# Nanobody mutations against a Verrucomicrobiota lipoprotein-sorting protein

The target is an outer membrane lipoprotein-sorting protein from Verrucomicrobiota.

Target sequence: MTLLTIAAFLALAAASHADETVAAKATSGRFQITQEYHEYQGDKGDQGEFVETVRFADTTLPSVRLSGMPWPGNYHISPDEHWLLRTQKTGSGESIAMLYHIEENGRVSEVIGFDDLLWNVFDSNSPVRKKELYHNRVSEAAWADDSATLTIVLKGTEASSPGDDIECPVIYNLKTNKALLKPSSSKPDTKSPP

Starting nanobody, numbered sequentially: QVQLVESGGGLVQAGGSLRLSCAASGSKRLVYDWGWYRQAPGKQREVVATSIIGRDPKYADSVKGRFTISRDNDKNTVDLQMNNLKPEDTADYYCRAEIPTRSGDGLDYWGQGTQVTVSS

The two are predicted to dock like this:
């Protein structure tokens, strides 16, 4: 199934809030990501989430609200400032990678299925499938200087081998929209990172 | 202070059933991530089942089809229904809860454990 539907998250323009923090800022100052924790009374008790917002210096462009979670996102802006990688805790010992395209006209769109695209590298190169692992997470992520390549380390743990992490270093290429095992990967590390 | 209180353990014959329960007392916040873990003598603690808001439950392969995790968000509780129990299911069973905080740090809470013994 192809998950290439681009979801544009249109948001109403919003003023900066006193309780907001800046999670990431483009070096040029063209945009930044802000976070603000909001508590609310949910149907099933007290809840809270971080409101994650892309805010542009150009005031004619409306701010764009990203999906929220009970934990804050961590952001990595590409050197050309057209791409935003978000690593997002989703549970105990679990996280996913999310990728956004940020256009000069202020449009922000998510690459649907990005985390699955990365984990397909693991599934294609291992007799053990992602769904059989626990604590699946993104442990490292970095943009290459050309803004076209991401290096991402995925990790997970087999139930039969608690305490031993499986690592899957991946290179993702924006131009081809393909992920591959990182060539000449360092020797596997059987210990969790610090 | 948040405390997790487990109940429902005991001795049961192989093929039998038990229902474990865990309640998060002292918290106004909803538990986001519930888990059941177990530790048999001489073995490392392993995950049995997890329930995260907005996601389908996940089970260790050794218990799929036999165990069912369910949660009651109104009571801030989680249950583990264990059917067709086998001697290899003998272990101390622990519930775990992660409750997100405004600082962005999740706080992990563990119960004291309840013993399940399955006789052959």
């Amino acid at each position: 199934m192809t998950l290439l539907t681009i979801a544009a998250f249109l948001a109403l323009a919003a003023a900066s809030h006193a309780d907001e923090t800046v999670a990431a800022k483009a070096t040029s100052g063209r945009f930044q990501i802000t976070q603000e924790y909001h508590e609310y009374q949910g149907d099933k008790g007290d809840q809270g989430e971080f409101v994650e917002t892309v805010r542009f210096a150009d005031t004619t462009l409306p701010s764009v609200r990203l999906s929220g979670m009970p934990w804050p996102g961590n952001y990595h802006i590409s050197p050309d400032e057209h791409w935003l990688l978000r690593t997002q805790k989703t549970g105990s010992g679990e996280s996913i990678a999310m990728l956004y395209h940020i256009e000069e006209n202020g449009r922000v769109s998510e690459v649907i299925g990005f985390d699955d695209l990365l984990w397909n590298v693991f599934d294609s190169n291992s007799p053990v499938r992602k769904k059989e692992l626990y604590h699946n997470r993104v442990s490292e992520a970095a943009w290459a200087d050309d803004s076209a390549t991401l290096t991402i380390v995925l990790k997970g743990t087999e139930a039969s081998s608690p305490g031993d992490d499986i690592e899957c270093p991946v290179i993702y290429n924006l131009k081809t929209n393909k992920a591959l095992l990182k060539p000449s990967s360092s020797k596997p590390d059987t210990k969790s990172p610090p | 202070q948040v405390q997790l209180v487990e109940s429902g353990g005991g001795l049961v014959q192989a093929g039998g059933s038990l229902r474990l329960s865990c309640a998060a007392s002292g918290s106004k916040r909803l538990v986001y991530d519930w888990g059941w873990y177990r530790q048999a003598p001489g073995k490392q603690r392993e995950v049995v089942a997890t329930s995260i808001i907005g996601r389908d439950p996940k089970y260790a392969d050794s218990v799929k089809g036999r165990f069912t995790i369910s949660r009651d968000n109104d009571k801030n509780t989680v249950d583990l229904q264990m059917n067709n129990l086998k001697p290899e299911d003998t272990a101390d069973y622990y519930c775990r809860a992660e409750i997100p905080t405004r600082s962005g740090d999740g706080l992990d809470y563990w119960g004291q454990g309840t013993q399940v013994t399955v006789s052959s």

All structures and binding effects here are model predictions, and experiments might show something different.

## CDR3 and the contact with target Tyr134

In our computational screen, Gly104Tyr is predicted to weaken binding. This CDR3 glycine only grazes target Phe50, Trp71 and Pro72. Tyrosine lies against target Asn74 and Lys89, and the backbones of binder residues 104 and 105 hydrogen-bond to that lysine. These added contacts do not explain the loss.

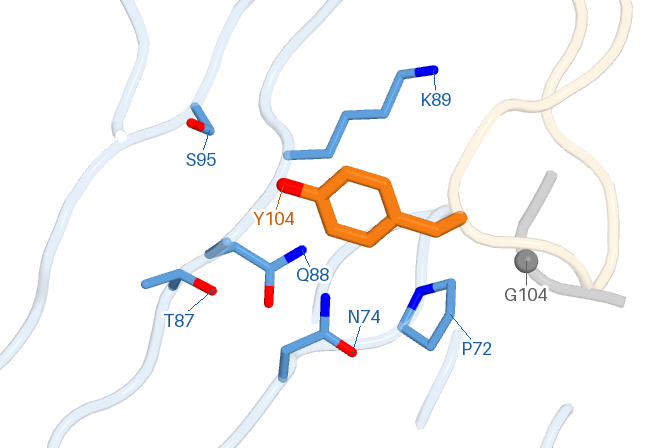
Gly104Tyr near target Asn74 and Lys89, with the old binder laid onto the new pose, the old residue gray, the new one orange and the target blue. Dashes in these pictures mark polar contacts in a single prediction; only those that persist from model to model count as bonds in the text.

For Tyr59Phe, the predicted outcome is essentially no change in affinity. This CDR2 residue hydrogen-bonds to target Tyr134 through its backbone, which phenylalanine does equally, so the hydroxyl appears dispensable. Tyr59 stays.

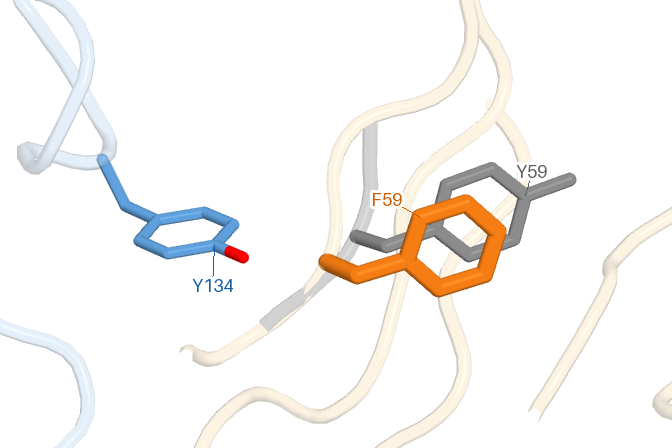
Tyr59Phe beside target Tyr134.

Mutant Asp108Glu has a modelled affinity similar to that of the best design so far, still the starting nanobody. The CDR3 aspartate only brushes target Ser92, and glutamate makes no lasting contact. Lengthening the acid seems to offer nothing, and it is not kept.

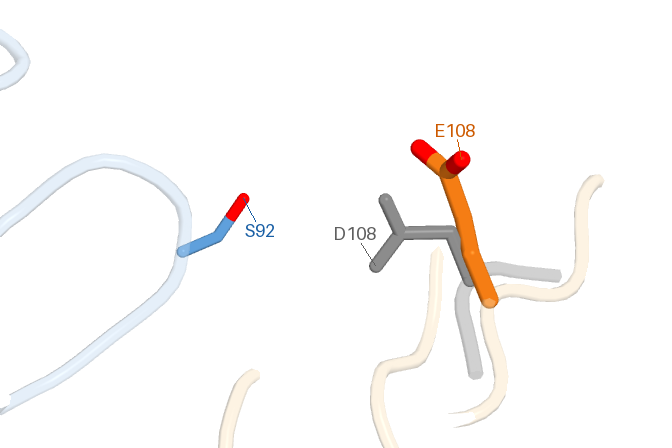
Asp108Glu near target Ser92.

When Arg102Leu is put into the binder, predicted affinity falls sharply. The CDR3 arginine rests against target Tyr37, whereas the leucine mutant cannot be placed reliably on the target. Arginine's long side chain and flat, charged tip suit an aromatic partner, and leucine probably cannot replace them.

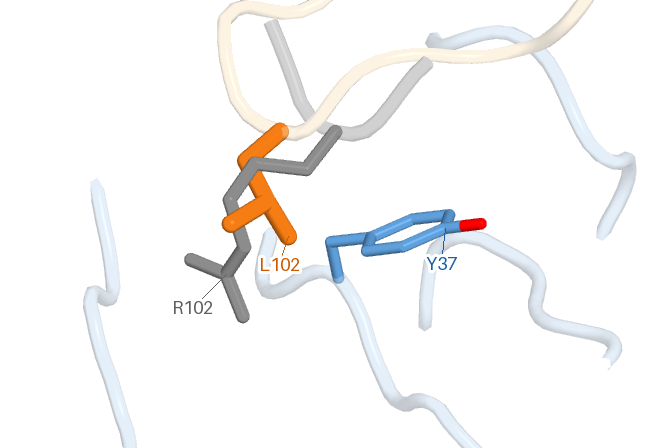
Arg102Leu beside target Tyr37.

## CDR1 and the CDR3 periphery

The screen predicts that Asp33Ser greatly weakens binding. The CDR1 aspartate sits against target Ser92 and hydrogen-bonds to its backbone, while the mutant has no convincing bound arrangement. Serine is shorter and uncharged, so it may fail to supply an anchoring bond that a carboxylate readily accepts.

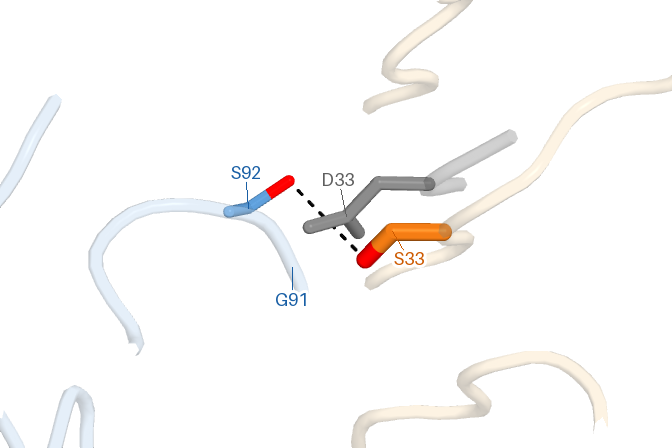
Asp33Ser beside target Gly91 and Ser92.

The predicted outcome for Ser103Tyr is little change in affinity. Both side chains at this CDR3 position merely skim target Phe50, so the ring finds no real partner. The salt bridge from binder Asp74 to target Lys44 disappears without evident cost. Ser103 stays.

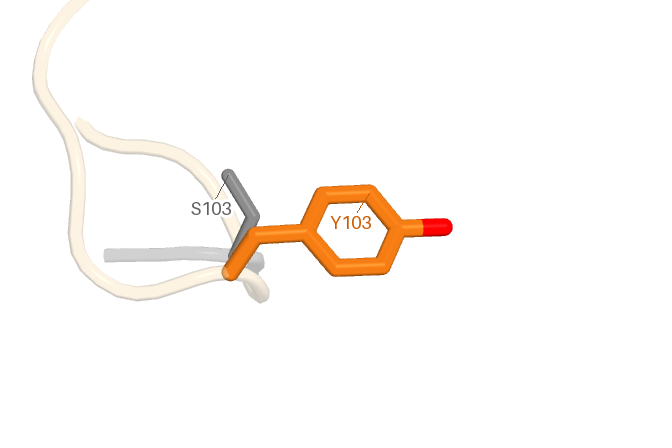
Ser103Tyr, with no target residue close enough to be drawn.

Mutant Leu30Asp is also computed to bind about as well as the best design so far. The CDR1 leucine makes a backbone-to-backbone hydrogen bond with target Asp46, whereas aspartate contacts target Lys44 and hydrogen-bonds to target Gln47. Binder Arg29 gains contact with target Asp46, but the links from binder Arg55 to target Thr90 and binder Asp74 to target Lys44 are lost. The exchanges seem to cancel, and Leu30 stays.

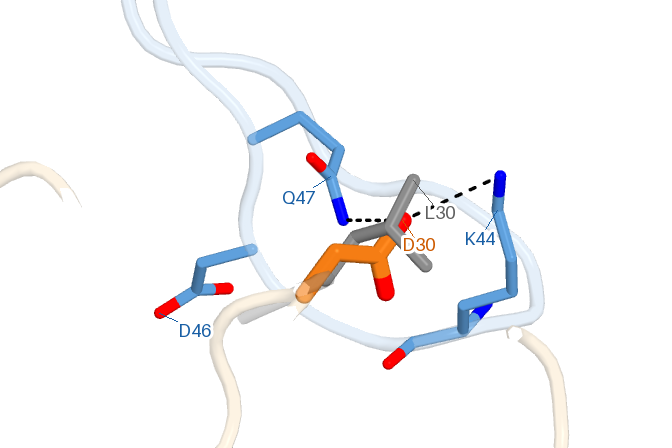
Leu30Asp among target Lys44, Asp46 and Gln47.

With Asp108Leu in the binder, predicted affinity rises. Leucine is as marginal a neighbor of target Ser92 as aspartate is, but binder Glu98 gains a hydrogen bond to that serine. Since glutamate at 108 brings no gain, removing the negative charge may help Glu98 settle. This mutant becomes the best design so far.

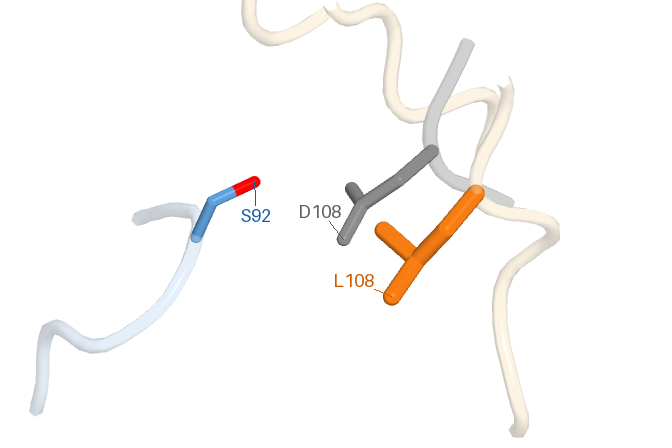
Asp108Leu near target Ser92.

## Around target residues 87 to 95

In the screen, Ile52Leu is predicted to weaken binding. The CDR2 isoleucine lightly touches target Thr90, Gly91 and Glu94. Leucine presses against Gly91, and binder Arg55 loses its hydrogen bond to target Thr90. That bond also disappears with Leu30Asp at no net cost, so leucine's different branching may be part of the problem. Ile52 stays.

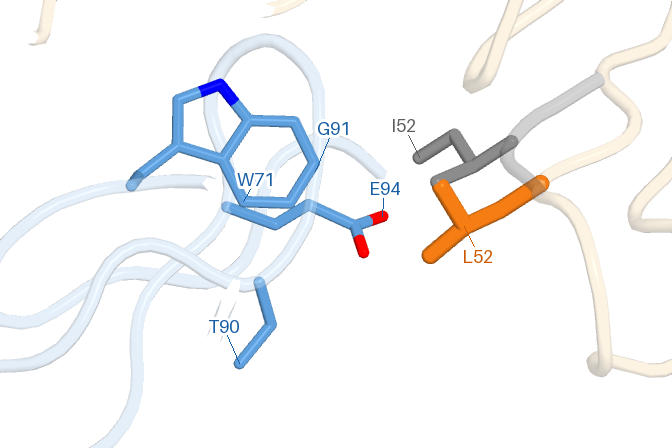
Ile52Leu near target Trp71, Thr90, Gly91 and Glu94.

For Gly104Trp, the predicted outcome is a gain of affinity. Where glycine offers almost no contact, tryptophan nestles among target Pro72, Asn74, Thr87, Gln88, Lys89 and Ser95, and its backbone hydrogen-bonds to Lys89. Binder Val47 and Lys58 gain hydrogen bonds to the backbones of target Ala159 and Lys131, respectively, and binder Thr50 meets target Tyr134. Binder Arg55 and Glu98 give up hydrogen bonds to target Thr90 and Ser92.

The broad indole apparently fills a site that tyrosine only partly covers, although the tyrosine mutant lacked Asp108Leu. The best design so far is now Asp108Leu+Gly104Trp.

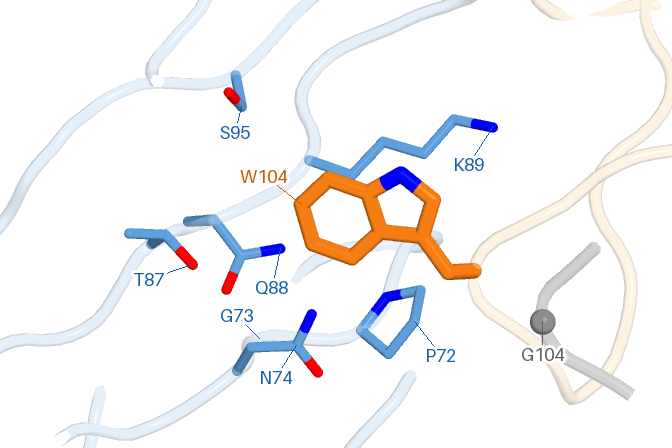
Gly104Trp among target Pro72, Asn74, Thr87, Gln88, Lys89 and Ser95, with the old binder laid onto the new pose.

## The CDR2 loop and binder position 104

Mutant Ile53Met has a predicted affinity close to that of the best design so far. Neither side chain at this CDR2 position stays in contact with the target, so a more flexible hydrophobic group has little to act on. It is not kept.

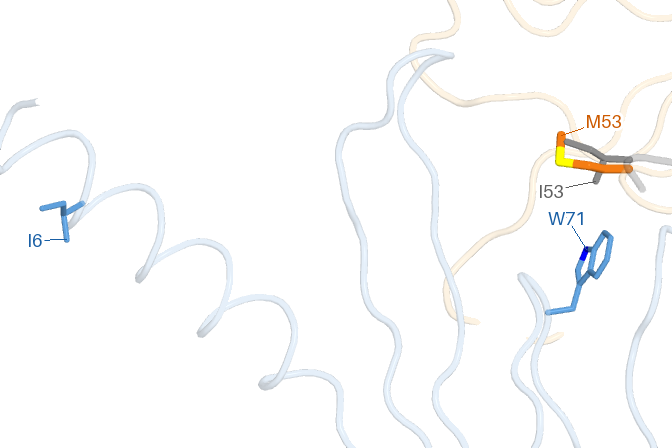
Ile53Met near target Ile6 and Trp71.

When Ile53Tyr is introduced, modelled affinity holds about level. The ring likewise finds no persistent partner, which suggests that the position has room for bulk but does not reward it. Ile53 stays.

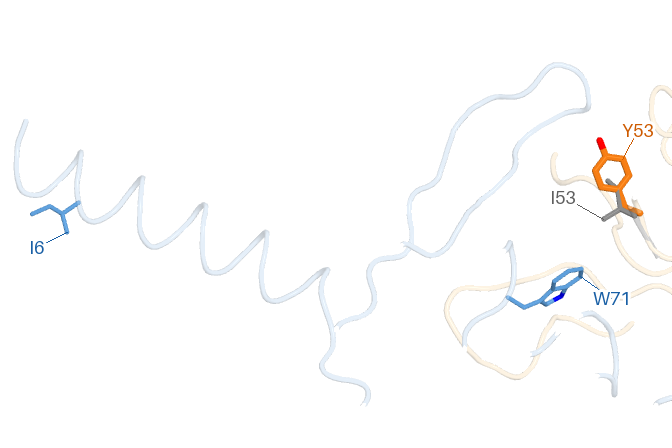
Ile53Tyr near target Ile6 and Trp71.

The screen predicts weaker binding for Ile53Pro. Proline makes no lasting target contact either, but binder Leu30 leaves target Gln47, and binder Val47 loses its contact and backbone bond with target Ala159. New links from binder Asp74 to target Lys44 and binder Glu98 to target Ser92 do not compensate. Unlike methionine and tyrosine, proline restricts the backbone, and it may distort the loop. It is dropped.

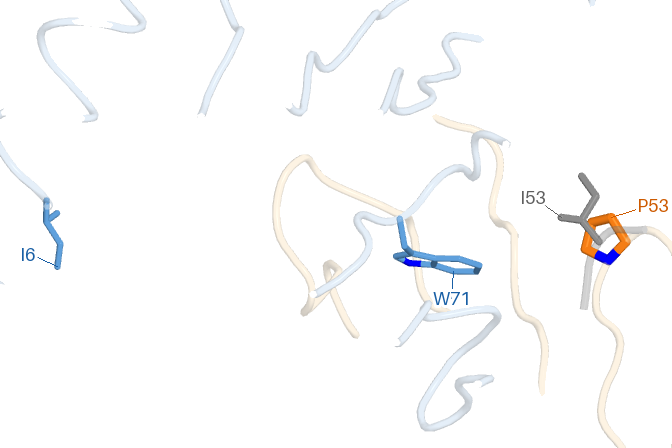
Ile53Pro near target Ile6 and Trp71.

The predicted outcome for Ile52Met is no appreciable change in affinity. Methionine lies against target Ser92 and Glu94, replacing isoleucine's light contacts with target Trp71, Thr90, Gly91 and Glu94. Among the accompanying shifts, binder Glu98 replaces binder Tyr32 against target Trp71 and loses its bond to the backbone of target Ser92. An unbranched chain may adapt where leucine cannot, but Ile52 stays.

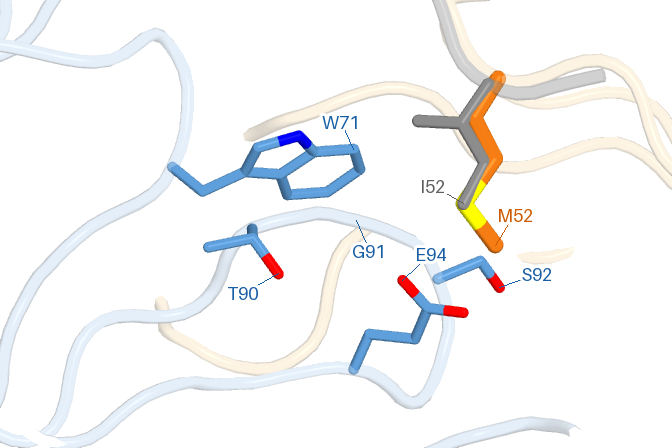
Ile52Met near target Trp71, Gly91, Ser92 and Glu94.

Mutant Trp104Phe has a much lower computed affinity than the best design so far. Phenylalanine keeps the contact and backbone bond with target Lys89 but loses the rest of tryptophan's surroundings. The bonds from binder Val47 to target Ala159 and binder Lys58 to target Lys131 also vanish, and a new one from binder Glu98 to target Trp71 does not offset the losses. As with tyrosine, a single ring seems too small for this site. Trp104 stays.

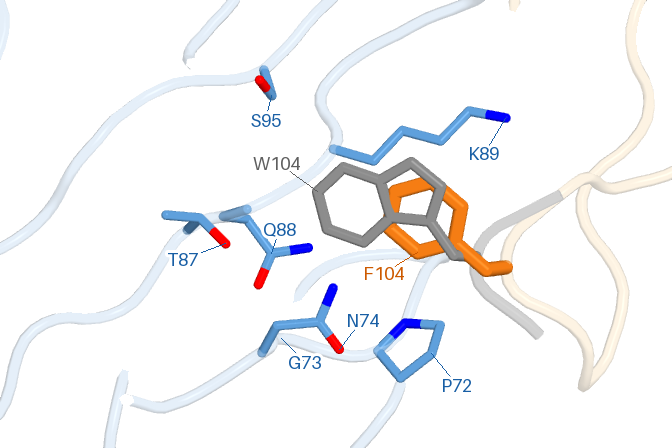
Trp104Phe among target Pro72, Asn74, Thr87, Gln88, Lys89 and Ser95.

When Gly54Asn is added, predicted affinity rises. Neither residue at this CDR2 position holds a target contact, so the effect is probably indirect, perhaps through loop shape. Binder Tyr32 gains a hydrogen bond to the backbone of target Gly48, binder Ile52 settles against target Trp71, and binder Asp74 meets target Lys44. Binder Pro100 leaves target Trp71, and binder Glu98 loses its bond to the backbone of target Ser92. The mutation is kept.

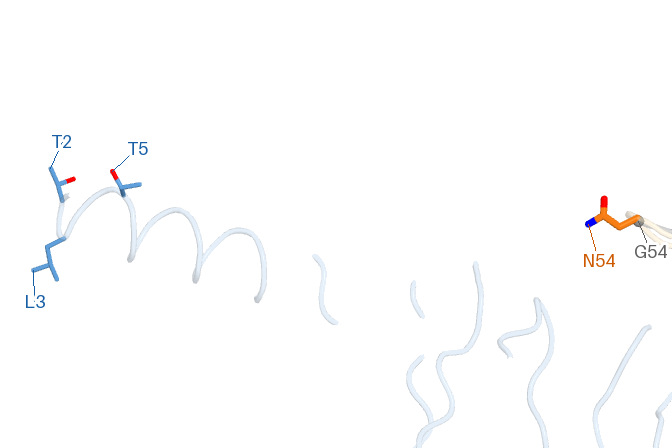
Gly54Asn near target Thr2, Leu3 and Thr5.

## The complete interface

The best design overall is Gly54Asn+Gly104Trp+Asp108Leu. It is predicted to bind far better than the starting nanobody, with a confidently modelled interface.

Final sequence: QVQLVESGGGLVQAGGSLRLSCAASGSKRLVYDWGWYRQAPGKQREVVATSIINRDPKYADSVKGRFTISRDNDKNTVDLQMNNLKPEDTADYYCRAEIPTRSWDGLLYWGQGTQVTVSS

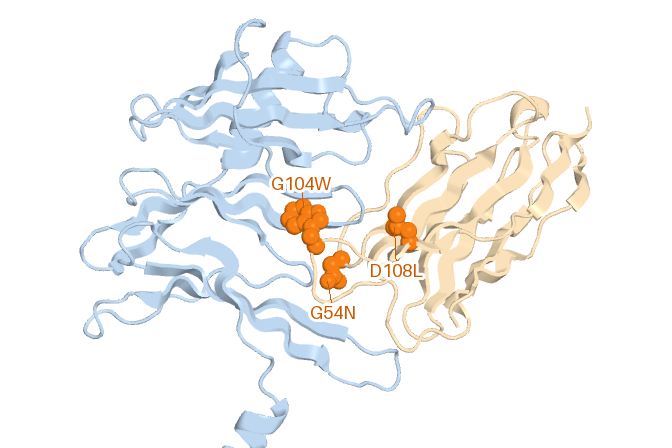
The final complex, with the target pale blue, the binder pale orange and the side chains that differ from the start as orange spheres.

The predictions favor tryptophan at binder position 104, between target Pro72 and Lys89, arginine at 102 against target Tyr37, and aspartate at 33 for the backbone of target Ser92. Away from close contact, they favor leucine over an acid at 108 and asparagine over glycine at 54.

The modelled interface also uses salt bridges from binder Arg29, Arg55, Asp74 and Glu98 to target Glu39, Glu94, Lys44 and Lys89, respectively. Binder Tyr32, Ile52 and Ile53 cover target Trp71, while binder Val47, Thr50 and residues 58 to 60 surround target Tyr134. Most of these positions are untested by mutation.

Binder positions 30, 59 and 103 tolerate the substitutions tried, as do 52 with methionine and 53 with methionine or tyrosine. The predictions argue against single-ring aromatics at 104, leucine at 52 or 102, serine at 33 and proline at 53.